Side-chain replacements in a minibinder directed at BrxF

A loop tryptophan, accompanied by several tyrosines and acidic residues, marked the site addressed on the target, the BREX-3 system P-loop-containing protein BrxF from Bacillota. Binding was never measured, and all structures and outcomes described here came from computational prediction.

Target sequence: MGKTIEYGNLIRHKNAISQLIIYWTRTENLPLRPVSISKILSEELQRISPRSRTMRLATCFQTVLAQYPDSVVIKDIDVMFNPAYQVDVLKILTEARKSKPYSVIWPGRYENGTLYYSEQGYQDYKAYEVKNYDITCVI

Starting 84-residue binder: MVEKVVIHLRRVGEYIDIAVVVTAENEDGEFSITVTQSVKPTDDKEEILQDIIDAVKLNLAVSGLKEVTKEELRELILKAEVVR

Computed backbone of the complex, before any changes:
């Protein structure tokens, strides 16, 4: 299901990729300058009752995403990993891809088929095996 | 209230991956959030710091800590423990 691809191969095959494209932060030659959604996403979440934020995070993200062109590359999604939410962030991202062909810069590291957020031992630490998600991870 | 800031650095090729982990306490107790950046050694350090401060403040506001100032965060981040 999920796979990884080197940036050079991405250029040759990009038009054929229907999965969400996730850029690990080492891809300095992106064709479009990424757009930070940190402020807008945080403001939308603050308008929602704290108790409702877990259930409404996906809808909130999609509402924010709708403000941008279909080809947007977004960054700075760190607030989605707030330990209070207890959600599968990568699943939220892939669901949004079904209606909007955006891309995202991963706010962490990639190693041996796994995307990581934060560090082991912290409450917001996450590890996602790429093969379990409908994504193409560019390394 | 912010209790601790730890900065994790990783060199990856030409980039430095920064993870700023903030441990704080709200009405529900202690929690930790992370703000991340990937930068080059030649990037403007003050711009990097300001971006981190801004992102931390936004994430803390979402966690119920709206009163933490950017000036307080700057001081905490500048004296934070650095882990490599």
């Amino acid at each position: 299901m999920g796979k990884t691809i080197e940036y050079g191969n991405l250029i040759r095959h990009k038009n054929a990729i229907s999965q969400l494209i996730i850029y690990w932060t080492r891809t300095e030659n992106l064709p479009l300058r990424p757009v930070s959604i940190s402020k807008i996403l945080s403001e939308e979440l603050q308008r929602i009752s704290p108790r409702s934020r877990t259930m409404r995070l996906a809808t909130c993200f999609q509402t924010v995403l709708a403000q941008y062109p279909d080809s947007v590359v977004i960054k700075d999604i760190d607030v989605m990993f707030n330990p209070a939410y207890q959600v599968d962030v990568l699943k939220i991202l892939t669901e949004a891809r079904k209606s909007k062909p955006y891309s995202v810069i991963w706010p962490g590291r990639y190693e041996n088929g796994t995307l990581y957020y934060s560090e082991q031992g912290y409450q917001d630490y996450k590890a996602y095996e790429v093969k379990n998600y409908d994504i193409t991870c560019v390394i | 209230m912010v209790e601790k800031v730890v900065i994790h650095l990783r060199r990856v090729g030409e980039y430095i991956d920064i993870a700023v982990v903030v441990t704080a306490e709200n009405e529900d107790g202690e929690f930790s959030i992370t703000v991340t950046q990937s930068v080059k050694p030649t990037d403007d350090k003050e711009e990097i710091l300001q971006d981190i401060i801004d992102a931390v403040k936004l994430n803390l506001a979402v966690s119920g800590l709206k009163e933490v100032t950017k000036e307080e965060l700057r001081e905490l981040i500048l004296k934070a423990e650095v882990v490599r």

In the starting model, the binder's third strand formed backbone hydrogen bonds to target D78, Y117, Q123 and D124. Its first two strands faced target W24, R26, E119 and Y122, and its first helix lay against target K39, S42 and V79. Each round modified the best design so far, termed the working design, and was compared with it.

In round 1, V6I, R10L and Y15L were together predicted to be strongly damaging and were discarded. Binder R10 had formed a salt bridge with target E119, and binder Y15 a hydrogen bond with target E28. Leucine side chains could supply neither, which plausibly contributed to the decline. Position 6 lost only a marginal contact with target Y122.

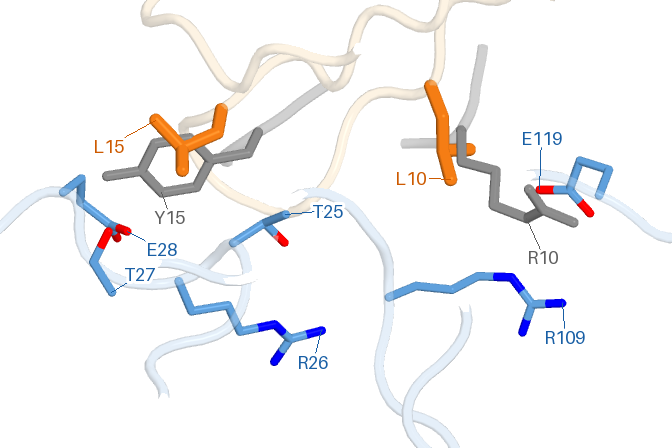
Y15L and R10L near target R26, E28, R109 and E119, with old side chains in gray, new ones in orange and target residues in blue. Dashes in these pictures mark polar contacts in a single prediction; the text follows the consensus of the predictions, so the two can differ.

Round 2 combined E30A, L58K and K66E, and predicted affinity fell sharply. The binder adopted a different pose, with A30 against target Y122 and Q123 and neither K58 nor E66 in lasting contact. Binder L58 had rested on target K39 and S42, so a lysine there may have been repelled by K39, although this was not isolated. None was kept.

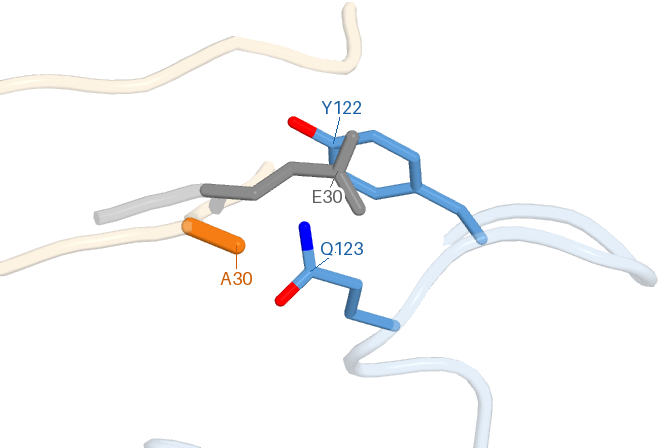
E30A beside target Y122 and Q123, with the old binder superimposed on the new pose.

In round 3, E30Y was predicted to be neutral and was not adopted. Position 30 reached target Q123 through a backbone hydrogen bond, which tyrosine preserved. A new contact between binder S32 and target Y122 brought no evident benefit.

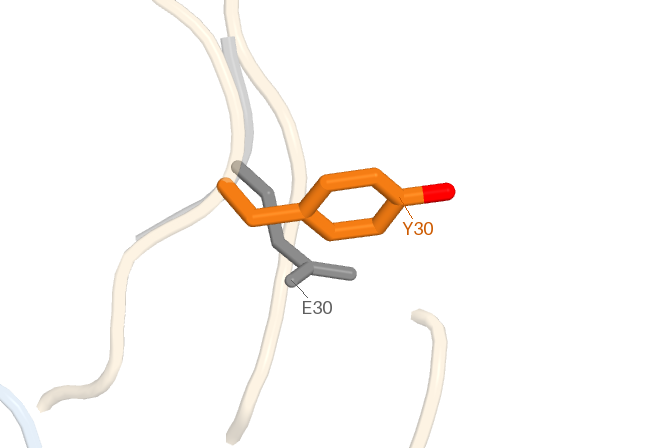
E30Y, with no target residue near enough to be drawn.

Round 4 introduced A61M, which was predicted to be advantageous. The alanine, on the binder's first helix, had only grazed target Q46, whereas the longer methionine settled against it. The added packing apparently outweighed the loss of the hydrogen bond from binder Y15 to target E28, and M61 entered the working design.

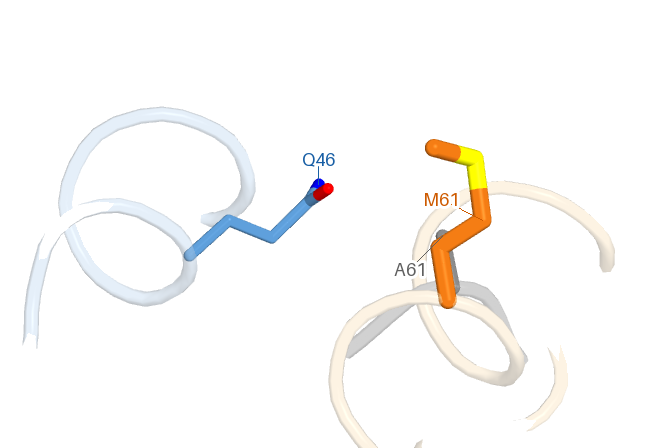
A61M next to target Q46.

Round 5 repeated E30Y, now alongside M61, and the result was inferior by the score. The backbone bond to target Q123 again survived, while binder S38, farther along the strand, lost a hydrogen bond to target R26. The local contacts did not explain the difference from round 3. Glutamate was retained.

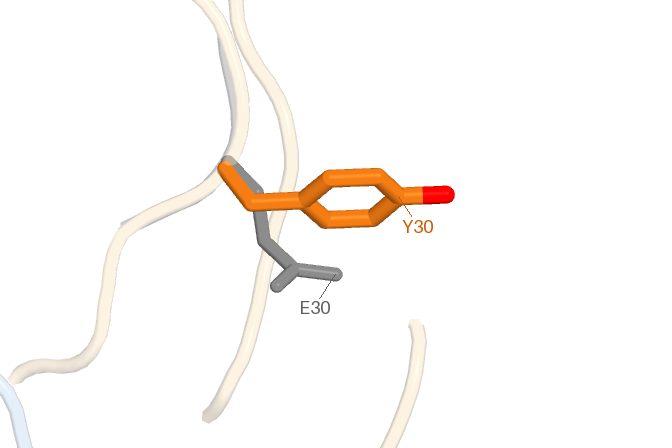
E30Y in round 5, with no target residue within drawing distance.

In round 6, S32P and K40A were predicted to be tolerated, without gain, and were not carried forward. Proline, which lacks a backbone amide hydrogen, traded the bond to target Q123 for packing against target Y122, Q123 and D124, and neighboring backbone bonds also lapsed. K40A removed a salt bridge to target E28, while binder D43 replaced D17 as the partner of target R26. Gains and losses may have balanced.

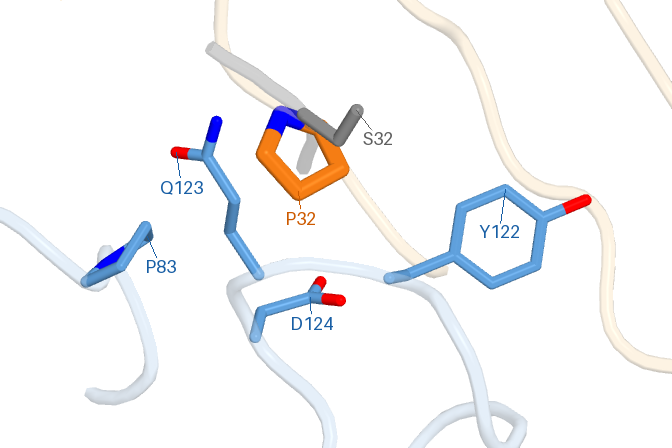
S32P among target P83, Y122, Q123 and D124.

Round 7 brought in D17M, E30D and Q37R, and predicted affinity rose. Binder position 17 exchanged a salt bridge with target R26 for packing against target W24, G108 and R109, a role suited to a flexible, nonpolar side chain. Binder Q37 had made no persistent contact, but arginine formed salt bridges with target D76 and D78. Binder D30 kept the backbone bond to target Q123. All three joined the working design, their separate contributions unresolved.

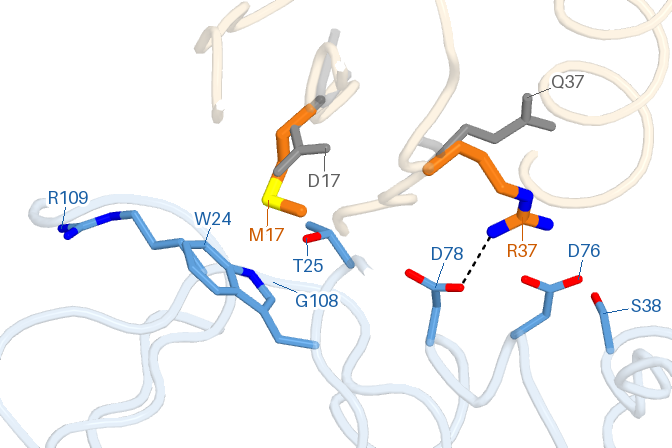
D17M and Q37R with target W24, D76, D78, G108 and R109.

In round 8, L58I was predicted to be deleterious and was rejected. Leucine had lain against target K39 and S42, whereas isoleucine met target S38 instead, and hydrogen bonds from the binder's strands to target E28 and Q123 were lost. Since the two side chains are isomers, the likely cause was shape, with branching nearer the backbone fitting the target helix less well.

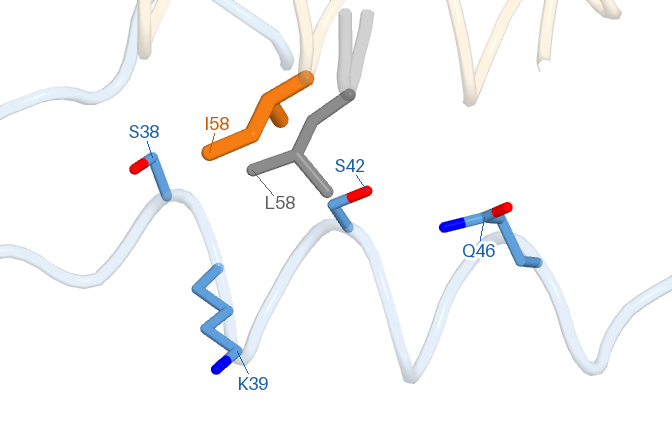
L58I beside target S38, K39, S42 and Q46.

Round 9 paired S38H with M61A, and the pair was predicted to be beneficial. Binder S38 had scarcely reached target T25. Histidine, a ring able to donate and accept hydrogen bonds, nestled against target T25 and G108 and bonded to target W24 and the backbone of P107 and G108. M61A undid round 4 and gave up the packing on target Q46, making histidine the likelier, though unisolated, source of the gain. Both were carried forward.

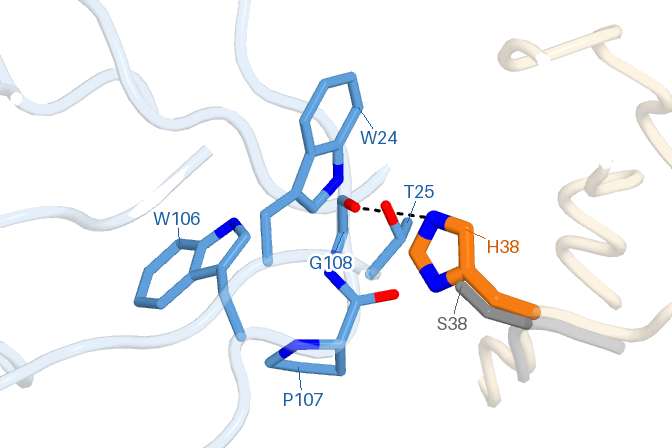
Binder S38H among target W24, T25, W106, P107 and G108.

With T34Y and A61Q in round 10, the design was far inferior by the score and was dropped. Binder T34 had fitted against target Y117 and S118, its hydroxyl bonding to target S118 and D124 and its backbone to Y117 and D124. Tyrosine kept none of these bonds and lay against target P83, Q123 and D124 in a shifted pose. Binder Q61 remained peripheral, so the bulk at position 34 was the more probable cause.

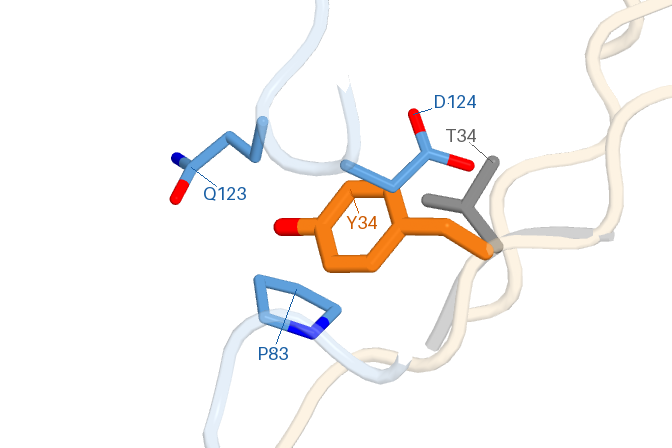
T34Y near target P83, Q123 and D124, with the old binder overlaid on the new pose.

Round 11 comprised R10Q, M17S and V35H, and predicted affinity fell. Glutamine hydrogen-bonded to target R109, relieving a close approach of positive charges, but forfeited the salt bridge to target E119. Serine lost most of the methionine's packing on target G108 and R109. Binder H35 gained a hydrogen bond to target D78, while binder T36 lost its backbone bond to that residue. The new polar contacts seemingly did not compensate, and the set was discarded.

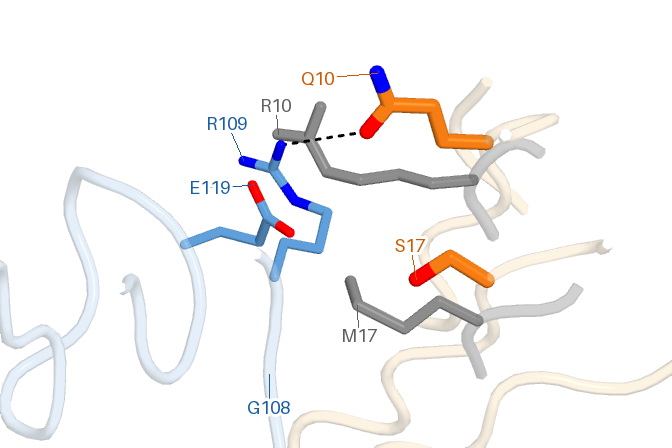
R10Q and M17S near target G108, R109 and E119.

In round 12, Y15R, M17D and N59K were predicted to be highly deleterious and were not kept. Arginine lost the tyrosine's hydrogen bond to the backbone of target T25, and aspartate placed a negative charge near target E119. Lysine gave up the asparagine's bonds to target N82 for bonds to target D78 and Y117 and a salt bridge with target D124. Repulsion, or the cost of removing charged groups from water, may have outweighed these additions.

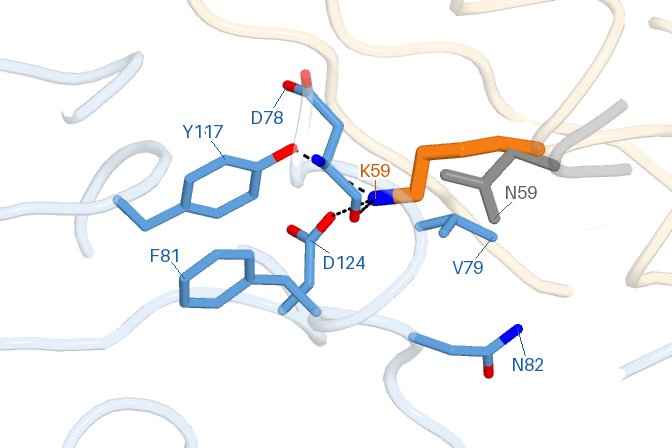
N59K among target D78, V79, N82, Y117 and D124.

Round 13 tested T36S, which was predicted to be neutral. Serine preserved both the backbone bond to target D78 and the contact with target P107, suggesting that the threonine methyl group mattered little. The working design kept T36.

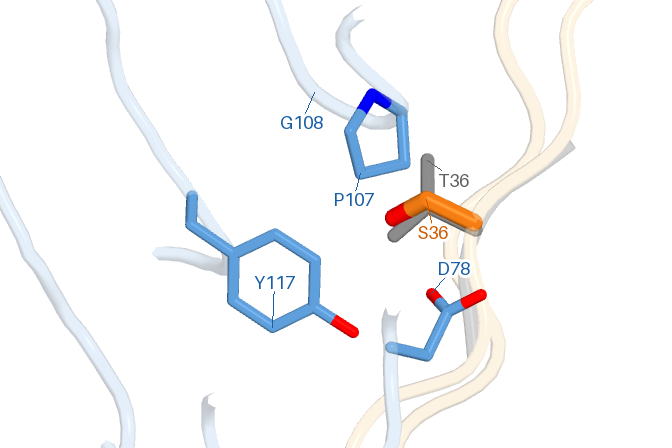
T36S with target D78, P107, G108 and Y117.

In round 14, H38F left predicted affinity essentially unchanged and was not adopted. Phenylalanine could not reproduce the histidine's side-chain hydrogen bonds, but its ring rested against target W24 and T25. Filling this space with a ring may therefore have mattered as much as the particular bonds.

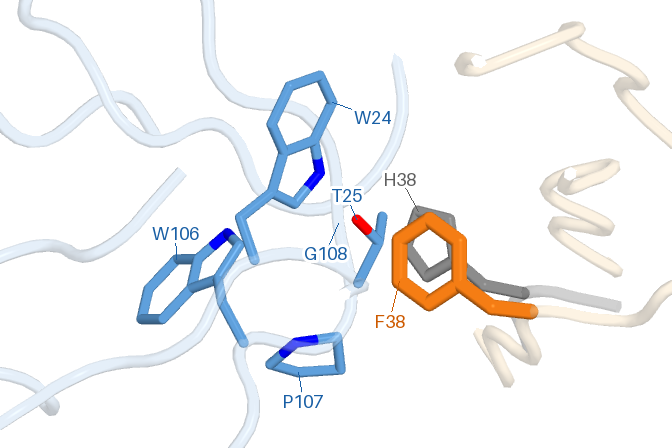
H38F among target W24, T25, W106, P107 and G108.

Round 15 joined V6A with M17A, a pair predicted to be damaging, and neither was retained. Binder position 6 stayed at the fringe of target Y122, whereas A17 fell short of target G108 and R109. Lost packing at position 17 was the simplest reading, in keeping with rounds 11 and 12.

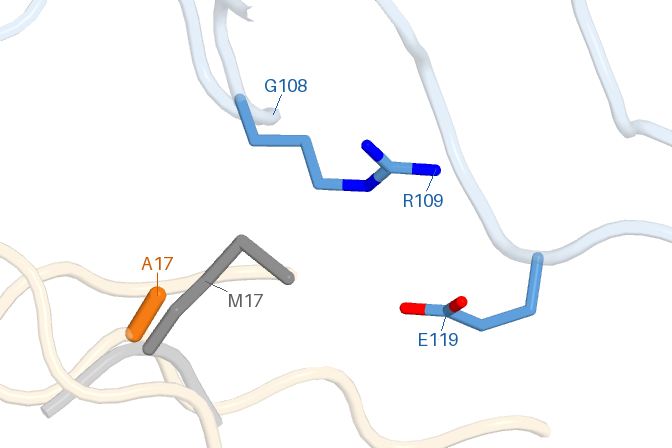
M17A near target G108, R109 and E119.

In round 16, R37E was predicted to be tolerated, with no net change. The salt bridges to target D76 and D78 disappeared, and the glutamate sat near the like-charged D76. These contacts did not explain the lack of a penalty, and the result cast doubt on the arginine's share of the round 7 gain. Binder R37 stayed in place.

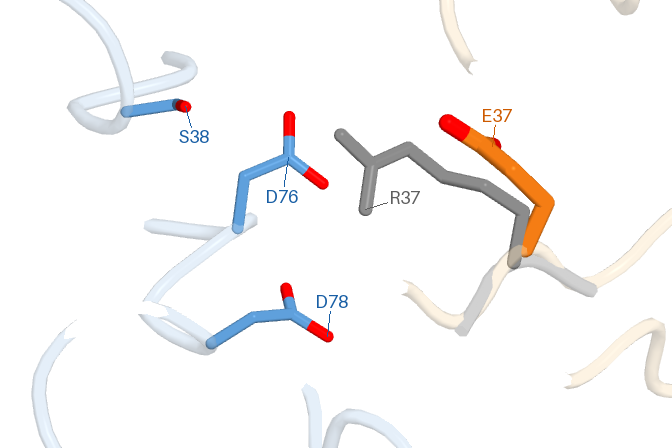
R37E beside target S38, D76 and D78.

Round 17 examined V6I alone, which was equivalent by the score and was not adopted. Both side chains merely skimmed target Y122. Although the background had changed, this pointed to the leucine replacements as the likelier cause of the decline in round 1.

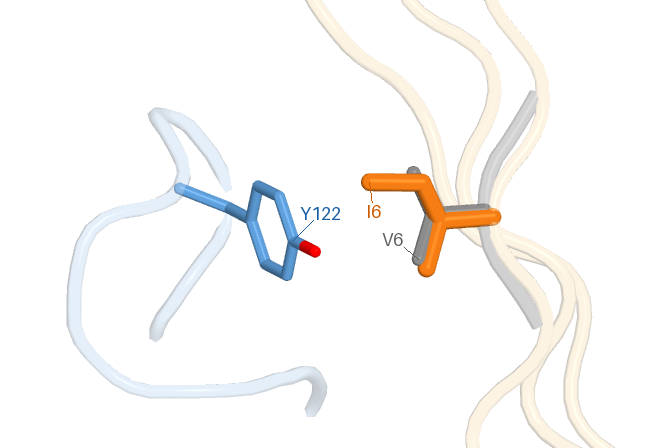
V6I near target Y122.

In round 18, A55Y and V62F were predicted to be deleterious and were rejected. Tyrosine added contacts with target D78 and V79. Phenylalanine reached target L45 and Q46 but lost the valine's contact with target Y85 and its backbone bond to target R53, and binder L58 parted from target K39. The larger rings may have disturbed the seating of the binder helix.

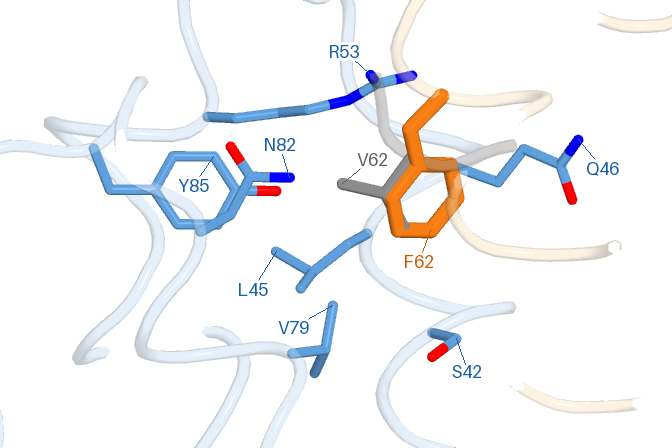
V62F among target S42, L45, Q46, R53, V79 and Y85.

The best design overall was that of round 9, which differed from the start by D17M, E30D, Q37R and S38H. It was far superior to the starting binder by the score, and its interface was predicted with confidence.

Final sequence: MVEKVVIHLRRVGEYIMIAVVVTAENEDGDFSITVTRHVKPTDDKEEILQDIIDAVKLNLAVSGLKEVTKEELRELILKAEVVR

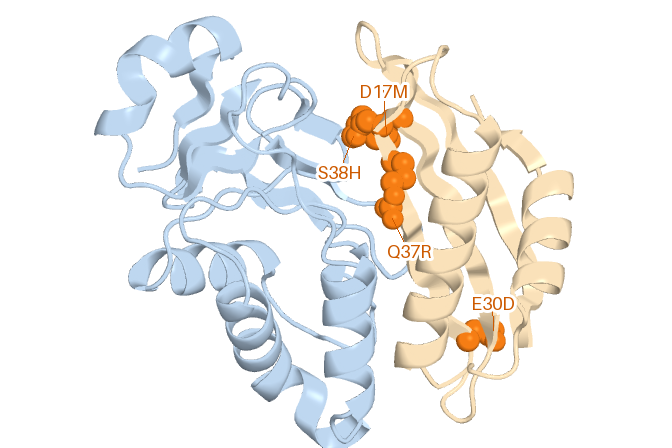
The final complex, with the target in pale blue, the binder in pale orange and side chains that differ from the start as orange spheres.

Taken together, the predictions favored a binder whose third strand hydrogen-bonded to target D78, Y117, Q123 and D124 through positions 32, 34 and 36, with a small hydroxyl-bearing threonine at 34 and threonine or serine at 36. Near target W24, T25, G108 and R109, they favored a histidine or phenylalanine ring at binder position 38 and a long nonpolar side chain at 17. On the binder helix they favored leucine at 58, asparagine at 59 facing target N82, and a compact valine at 62, with methionine at 61 advantageous when tested alone. Binder R10, paired with target E119, and binder Y15, against target T25, also appeared worth keeping. The preferences at 10, 15, 17, 34, 59 and 62 rested on combined replacements only.

The predictions disfavored isoleucine at binder position 58 and, in one background, tyrosine at 30. They also disfavored combinations that put bulky rings at 34, 55 or 62, lysine at 58 or 59, or a short side chain in place of M17. Added salt bridges were an unreliable guide to predicted affinity, and side chains that filled the space near target W24 without disturbing the strand or helix appeared the better choice.